# Designing a helical binder for ZapA

How does a binder cover an oily patch while also satisfying the charges around it? That is the problem on ZapA, a cell division protein from Rhodobacterales, whose helices offer methionines and leucines flanked by arginines and acids.

Target sequence: MPEVKIEIGGRSFAVACQEGEEQFLYSAASLLDREAQTLLEQVGRMPEERMLLMAGLMLADKLVGSEERARAERAEASKLVQQIETLKAAPAERVEIPVVPDALRESLAEMAAQAEALADRIEESEES

Starting minibinder, with two helices: SEEEEDEEDEELIEQDMAMIRMFSEKMRRLIEKLEKILSDDDEDDEDEVEAELLAGKIRRYALMINFLKSSIKRHKKKLKKRRKQ

In silico complex, binder last:
Amino acid sequence: MPEVKIEIGGRSFAVACQEGEEQFLYSAASLLDREAQTLLEQVGRMPEERMLLMAGLMLADKLVGSEERARAERAEASKLVQQIETLKAAPAERVEIPVVPDALRESLAEMAAQAEALADRIEESEES
Amino acid sequence: SEEEEDEEDEELIEQDMAMIRMFSEKMRRLIEKLEKILSDDDEDDEDEVEAELLAGKIRRYALMINFLKSSIKRHKKKLKKRRKQ
């Protein structure tokens, strides 16, 4: 089983992989290294385990966001297809929908206020 | 040595604080963008989707910050215990 050397955040790791999958491993390591470089630039040196964990979380966040966007795009495409089929087959019916987004917006406003307060406390602590 | 352990914990706390500052700045920019969308009287379906995507990302940054706050609390506890001995 071949062993490849990957670099993440200025650190080298030896990883066993199946023959023929080396390029996939390099590509995956490059994505993780991008997040790790952001951490080094903005935060500075940190223990290897902590760097890998935080870089992984940052990459996972980007993956979740990308999947949410793709899901929304498929839902919109599906709505358009349904509207076209309805127009071809039958007269349209009206539907009104009120409520759930308001609760979500209020929850986000609360989280935003908490995050701003936290950021202010951090800035004051740093200046002291 | 206890002196070396204190230094390690202090350094880890500083790193956690720096990461909180980084995530908080990213979060602040997203909150500003979200507030702009929500204050616009001319909202459409695409604005609603964008707001939901921003909300999700803001929440995930908040979770990362909470994780880092718990990490700071743990290291401060270790410093307190060693200083009392």

All structures here are modeled, so read every effect on binding as a prediction. Each design mutates the incumbent, the best so far, and is discarded unless it improves on it. Mutations always refer to the binder.

## M22I+I58L

We need a binder at least as good as the incumbent. Does M22I+I58L clear that bar?

Prediction: No, it falls short. Binder M22 rests against target Q42 and V43, while I58 only grazes target M111. The variant has no reliable pose; branched isoleucine may fit poorly where flexible methionine lay.

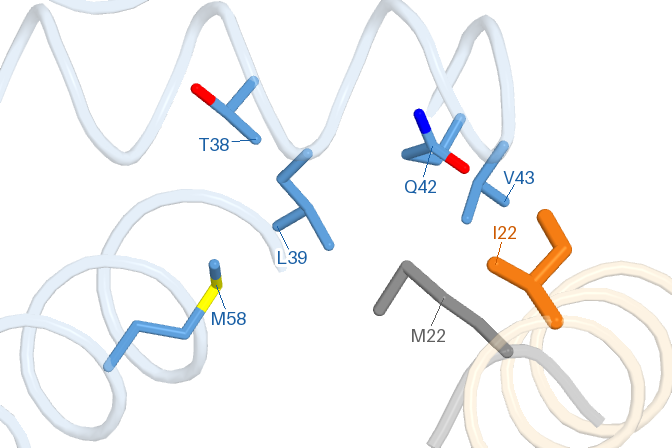
M22I near target Q42 and V43, with the old side chain gray, the new one orange and target residues blue. Each close-up shows one of several predicted models, with close polar atoms joined by dashes; the text goes by what most predictions agree on, which may be fewer bonds.

## M22S+E43W

Is binding preserved with M22S+E43W?

Prediction: No, it is reduced. Serine offers little to pack against target V43, and tryptophan cannot keep the loop's salt bridge to target R105. With the pose uncertain, either loss could matter.

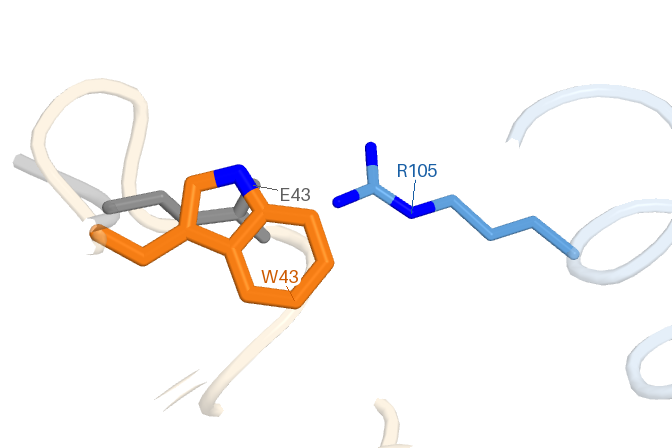
E43W near target R105, with the variant overlaid on the earlier pose.

## A55R+S71D

How would A55R+S71D change the interaction?

Prediction: It would strengthen it, and this design becomes the incumbent. The binder shifts, and position 55 trades packing on target L108 for no stable contact. In helix 2, S71 only brushed target R50, whereas D71 forms a salt bridge with it, a plausible source of the gain.

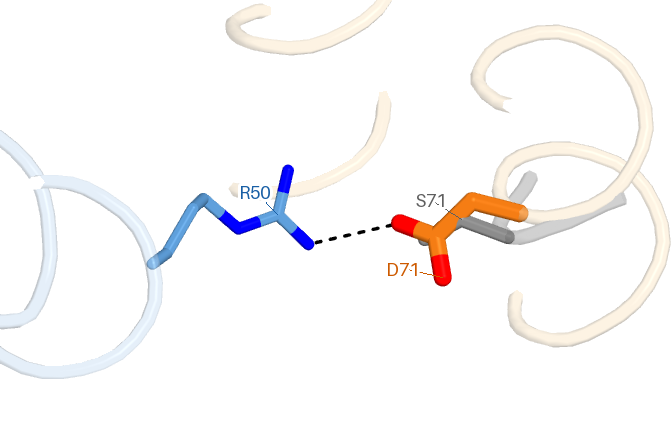
S71D beside target R50.

## L53S+K57R

Does L53S+K57R measure up to the incumbent?

Prediction: No, it falls far short. Binder L53 lies against target E68 and R69, and K57 pairs with target D61. No clear pose emerges. Arginine keeps the charge, so the loss of leucine's packing is the likelier cause.

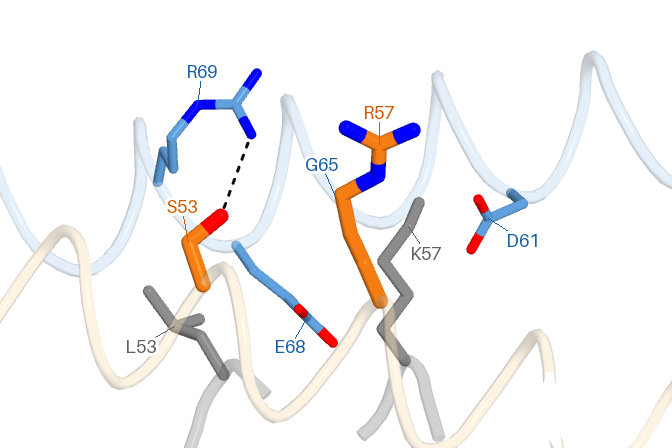
L53S+K57R near target D61, E68 and R69.

## M22L+L68K

Does binding survive M22L+L68K?

Prediction: It is greatly reduced, with no settled pose. Leucine reshapes the side chain lying on target Q42, V43 and M58, while lysine puts a charge near oily target M54, which L68 skimmed. Either could be costly.

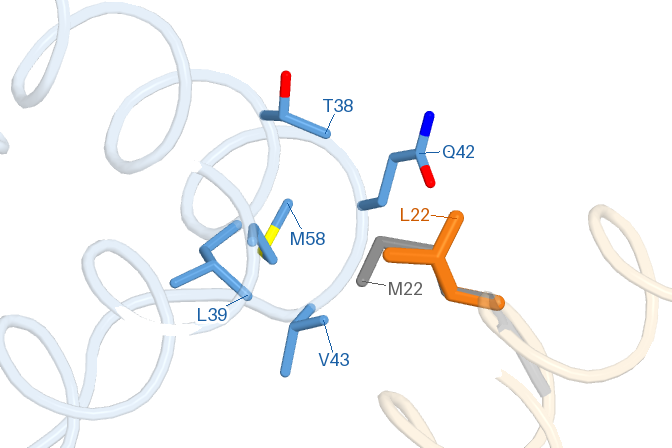
M22L near target Q42, V43 and M58, with the variant overlaid on the earlier pose.

## L12Q+R60W+D71G

What would L12Q+R60W+D71G do to binding?

Prediction: It would weaken it sharply. Binder L12 packs against target P47 and R50, R60 bridges target D61 and E68, and D71 pairs with R50. The mutations remove that hydrophobic side chain and both charges together, and the model cannot place the binder reliably.

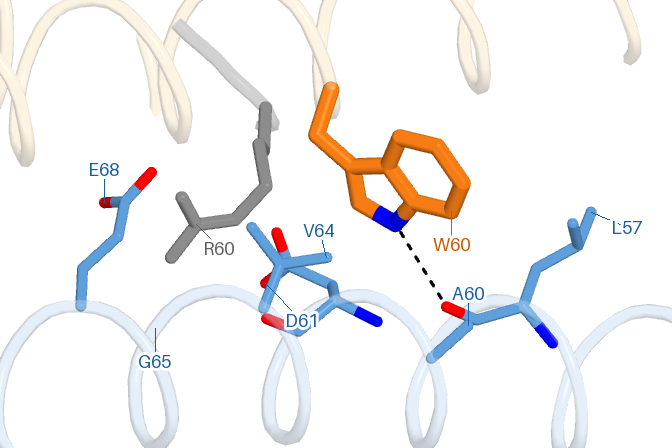
R60W near target D61, V64 and E68.

## Q15N+M64F

Is Q15N+M64F at least as good as the incumbent?

Prediction: Yes, it surpasses it and takes its place. In helix 1, the shorter N15 keeps glutamine's hydrogen bond to the target's R45 backbone and its packing on M46, which binder M19 now also reaches. F64, like methionine, lies on target L57 and D61. Its ring may fill that space better, though neither mutation is tested alone.

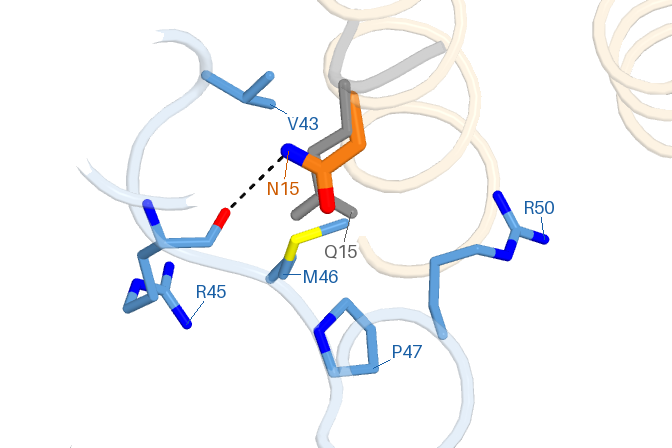
Q15N beside target R45 and M46.

## R60F+F64M

Is binding maintained with R60F+F64M?

Prediction: No, it is greatly reduced. In a shifted pose, F60 lies on target L57, M58 and D61, and M64 on target M54 and L57. Arginine's salt bridges to D61 and E68 are gone, and the new packing apparently cannot compensate.

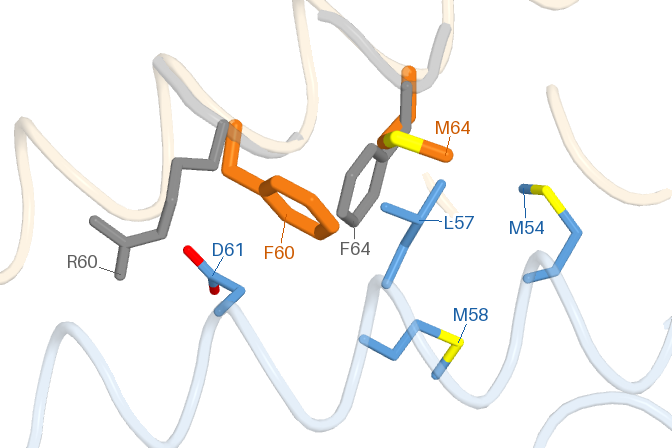
R60F+F64M near target M54, L57, M58 and D61, with the old binder overlaid on the new pose.

## E50N+R60I

How would E50N+R60I affect the interaction?

Prediction: It would weaken it severely. In helix 2, E50 pairs with target R69 and R60 with target D61 and E68. Neutral replacements cannot form those salt bridges, which may explain why no dependable pose is found.

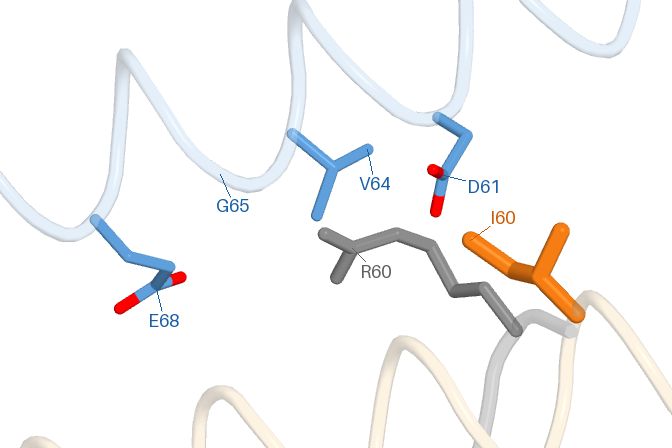
R60I near target D61, V64 and E68.

## M22K+E50D

Does M22K+E50D clear the bar?

Prediction: No, it misses widely, and its pose is unresolved. Lysine brings a charge to the packing site at target Q42 and V43. Aspartate keeps the charge of E50 but may be too short for target R69.

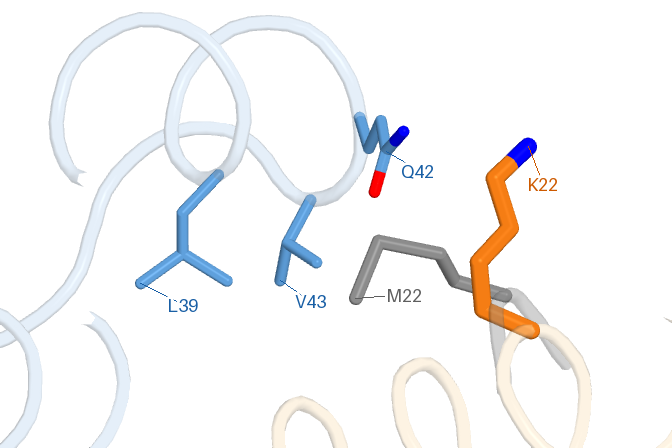
M22K near target L39, Q42 and V43.

## D45I+E50R+L53E

Is binding preserved with D45I+E50R+L53E?

Prediction: No, it drops steeply. The binder moves, and I45 rests on target E76, escaping aspartate's repulsion but losing its bridge to target K79. Binder R50 finds no lasting partner, while E53 takes over the bridge to target R69. Relocating that bridge sacrifices leucine's packing, seemingly a poor trade.

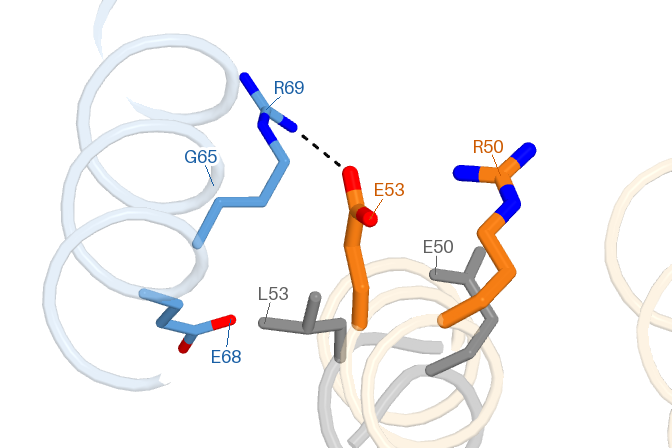
L53E+E50R near target E68 and R69.

## E11T+R60K+D71E

How would E11T+R60K+D71E alter binding?

Prediction: It would weaken it greatly, leaving no trustworthy pose. Binder E11 hardly reaches target R45, and the other mutations conserve charge. Geometry may therefore matter: lysine lacks arginine's broad tip for spanning target D61 and E68, and glutamate could overshoot target R50.

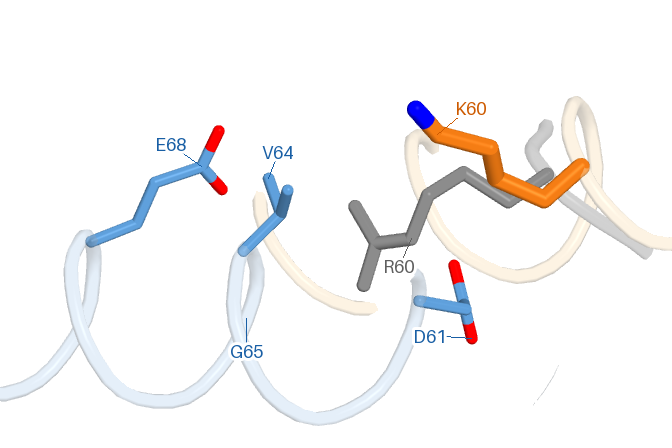
R60K near target D61 and E68.

## E50H+F64L

Does E50H+F64L hold its own against the incumbent?

Prediction: No, it falls short. In an altered pose, H50 has no stable contact to replace the bridge to target R69, and L64 only skims target L57, where phenylalanine packed. These losses seem to outweigh moving binder D45 away from target E76.

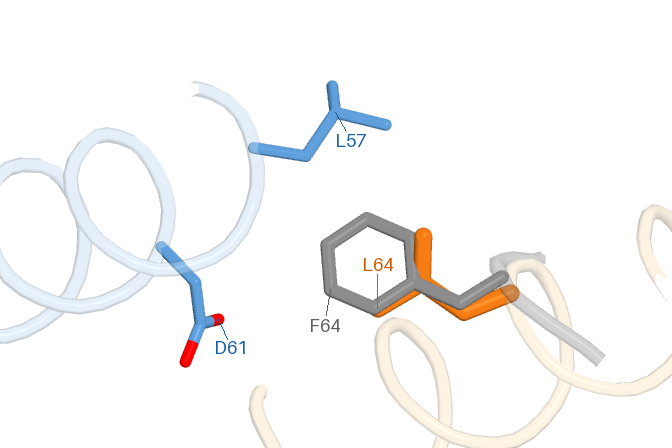
F64L near target L57 and D61.

## L12A+N15D+F64Y

Is binding retained with L12A+N15D+F64Y?

Prediction: No, much is lost, and the pose is uncertain. Alanine shrinks the side chain covering target P47. Aspartate lacks the amide that can donate a hydrogen bond to the target's R45 backbone, and tyrosine adds a hydroxyl near target L57. Their separate costs are unknown.

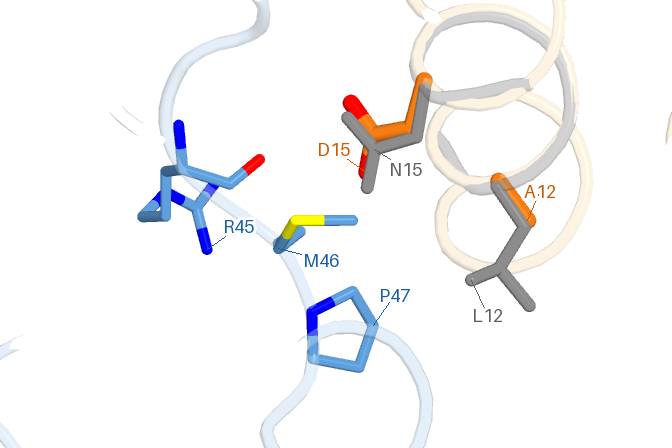
N15D+L12A near target R45, M46 and P47, with the variant overlaid on the earlier pose.

## M19E+D45T+E50D

What would M19E+D45T+E50D do to the interaction?

Prediction: It would weaken it drastically, with no convincing pose. Binder M19 nestles among target L39, V43, M46, R50 and M54, a mostly oily place to bury an acid. The other mutations also put the bridges to target K79 and R69 at risk.

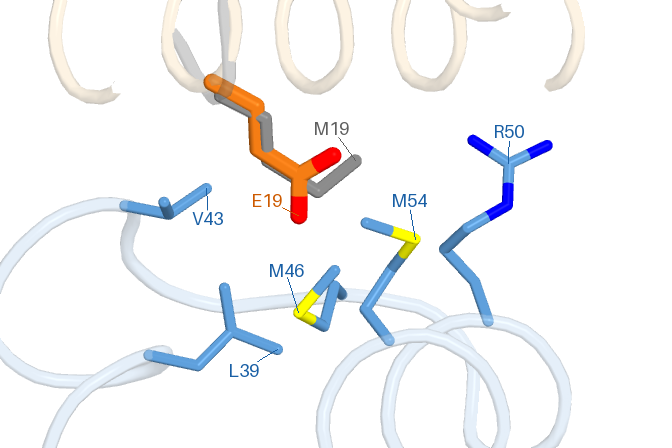
M19E near target L39, V43 and M54, with the variant overlaid on the earlier pose.

## E11Q+D44S+G56S

Does E11Q+D44S+G56S reach the incumbent's level?

Prediction: Yes, and surpasses it, becoming the new incumbent. Position 11 still only brushes target R45, and loop position 44 still has no regular partner. Where glycine made no stable contact, S56 hydrogen-bonds to target E68. That may explain the gain, which comes despite binder K57 losing target D61 and M19 losing target M46 and R50.

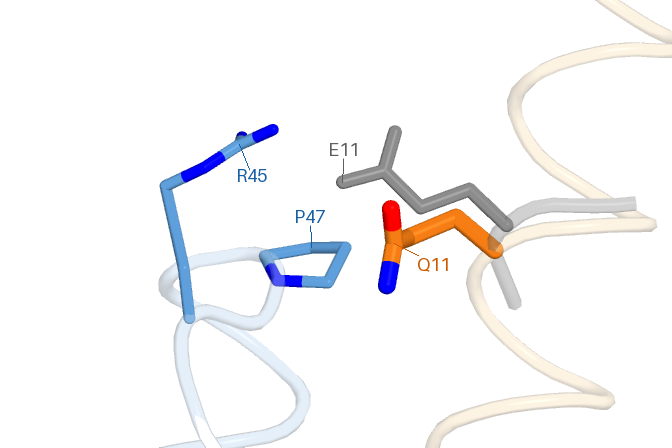
E11Q near target R45 and P47.

## M22L+D45N+V49Y

Is binding preserved with M22L+D45N+V49Y?

Prediction: No, it is greatly reduced. The pose shifts, with some apparent gains: Y49 covers target A72 and A75, N45 keeps target K79 through a hydrogen bond, and K57 regains target D61. But L22 retains only target Q42, and both it and binder F23 lose target M58. That hydrophobic contact may matter more.

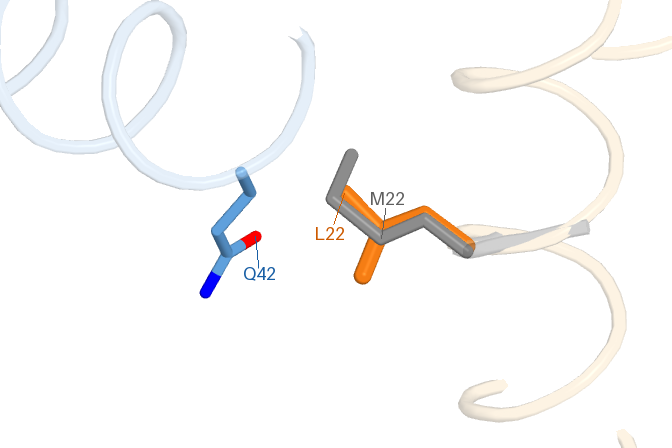
M22L beside target Q42, with the old binder overlaid on the new pose.

## S56R+R60N

How would S56R+R60N change the interaction?

Prediction: It would weaken it greatly, and no firm pose results. The mutations remove serine's hydrogen bond to target E68 and the bridges from position 60 to target D61 and E68. An arginine about one turn away evidently does not compensate.

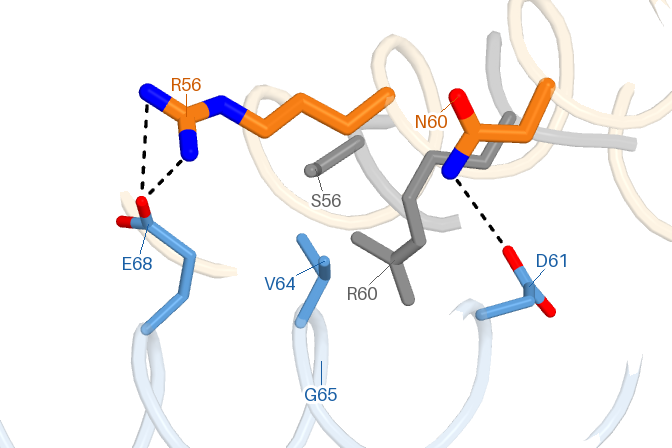
R60N+S56R near target D61, V64 and E68.

## What does ZapA want from a binder?

The best design carries A55R+S71D, Q15N+M64F and E11Q+D44S+G56S. It is predicted to bind far better than the start, with a confidently modeled interface.

Final sequence: SEEEEDEEDEQLIENDMAMIRMFSEKMRRLIEKLEKILSDDDESDEDEVEAELLRSKIRRYALFINFLKSDIKRHKKKLKKRRKQ

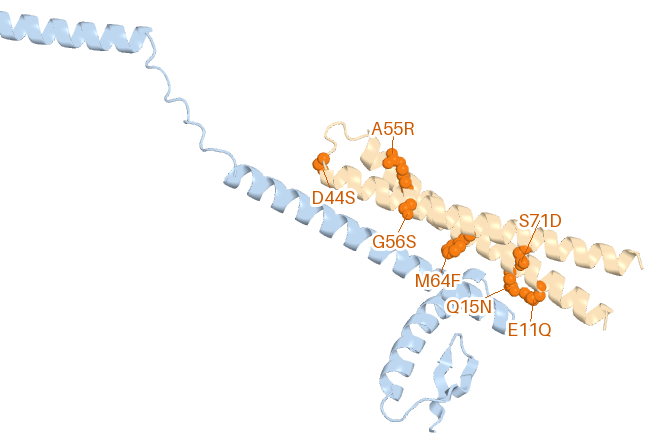
The final complex, with the target pale blue, the binder pale orange and side chains changed from the start as orange spheres.

The predictions favor hydrophobic side chains at the center: binder M19, M22 and F23 over the target's L39, V43, M54 and M58, with F64 on target L57. At the edges, they favor L12 on target P47, L53 against target E68 and R69, and a small amide at 15 for the target's R45 backbone.

Around that packing, they favor matched polar partners: binder R60 for target D61 and E68, S56 for E68, E50 for R69, D45 for K79, and D16 and D71 for R50. The starting contacts along the target's R105 to I122 stretch are absent from the final interface.

The predictions argue against putting charges in the oily center, trading salt bridges for hydrophobic bulk, or assuming that similar residues are interchangeable. Every design that replaces M22, E50 or R60 fares worse, though always alongside other mutations, so each position's importance remains an inference.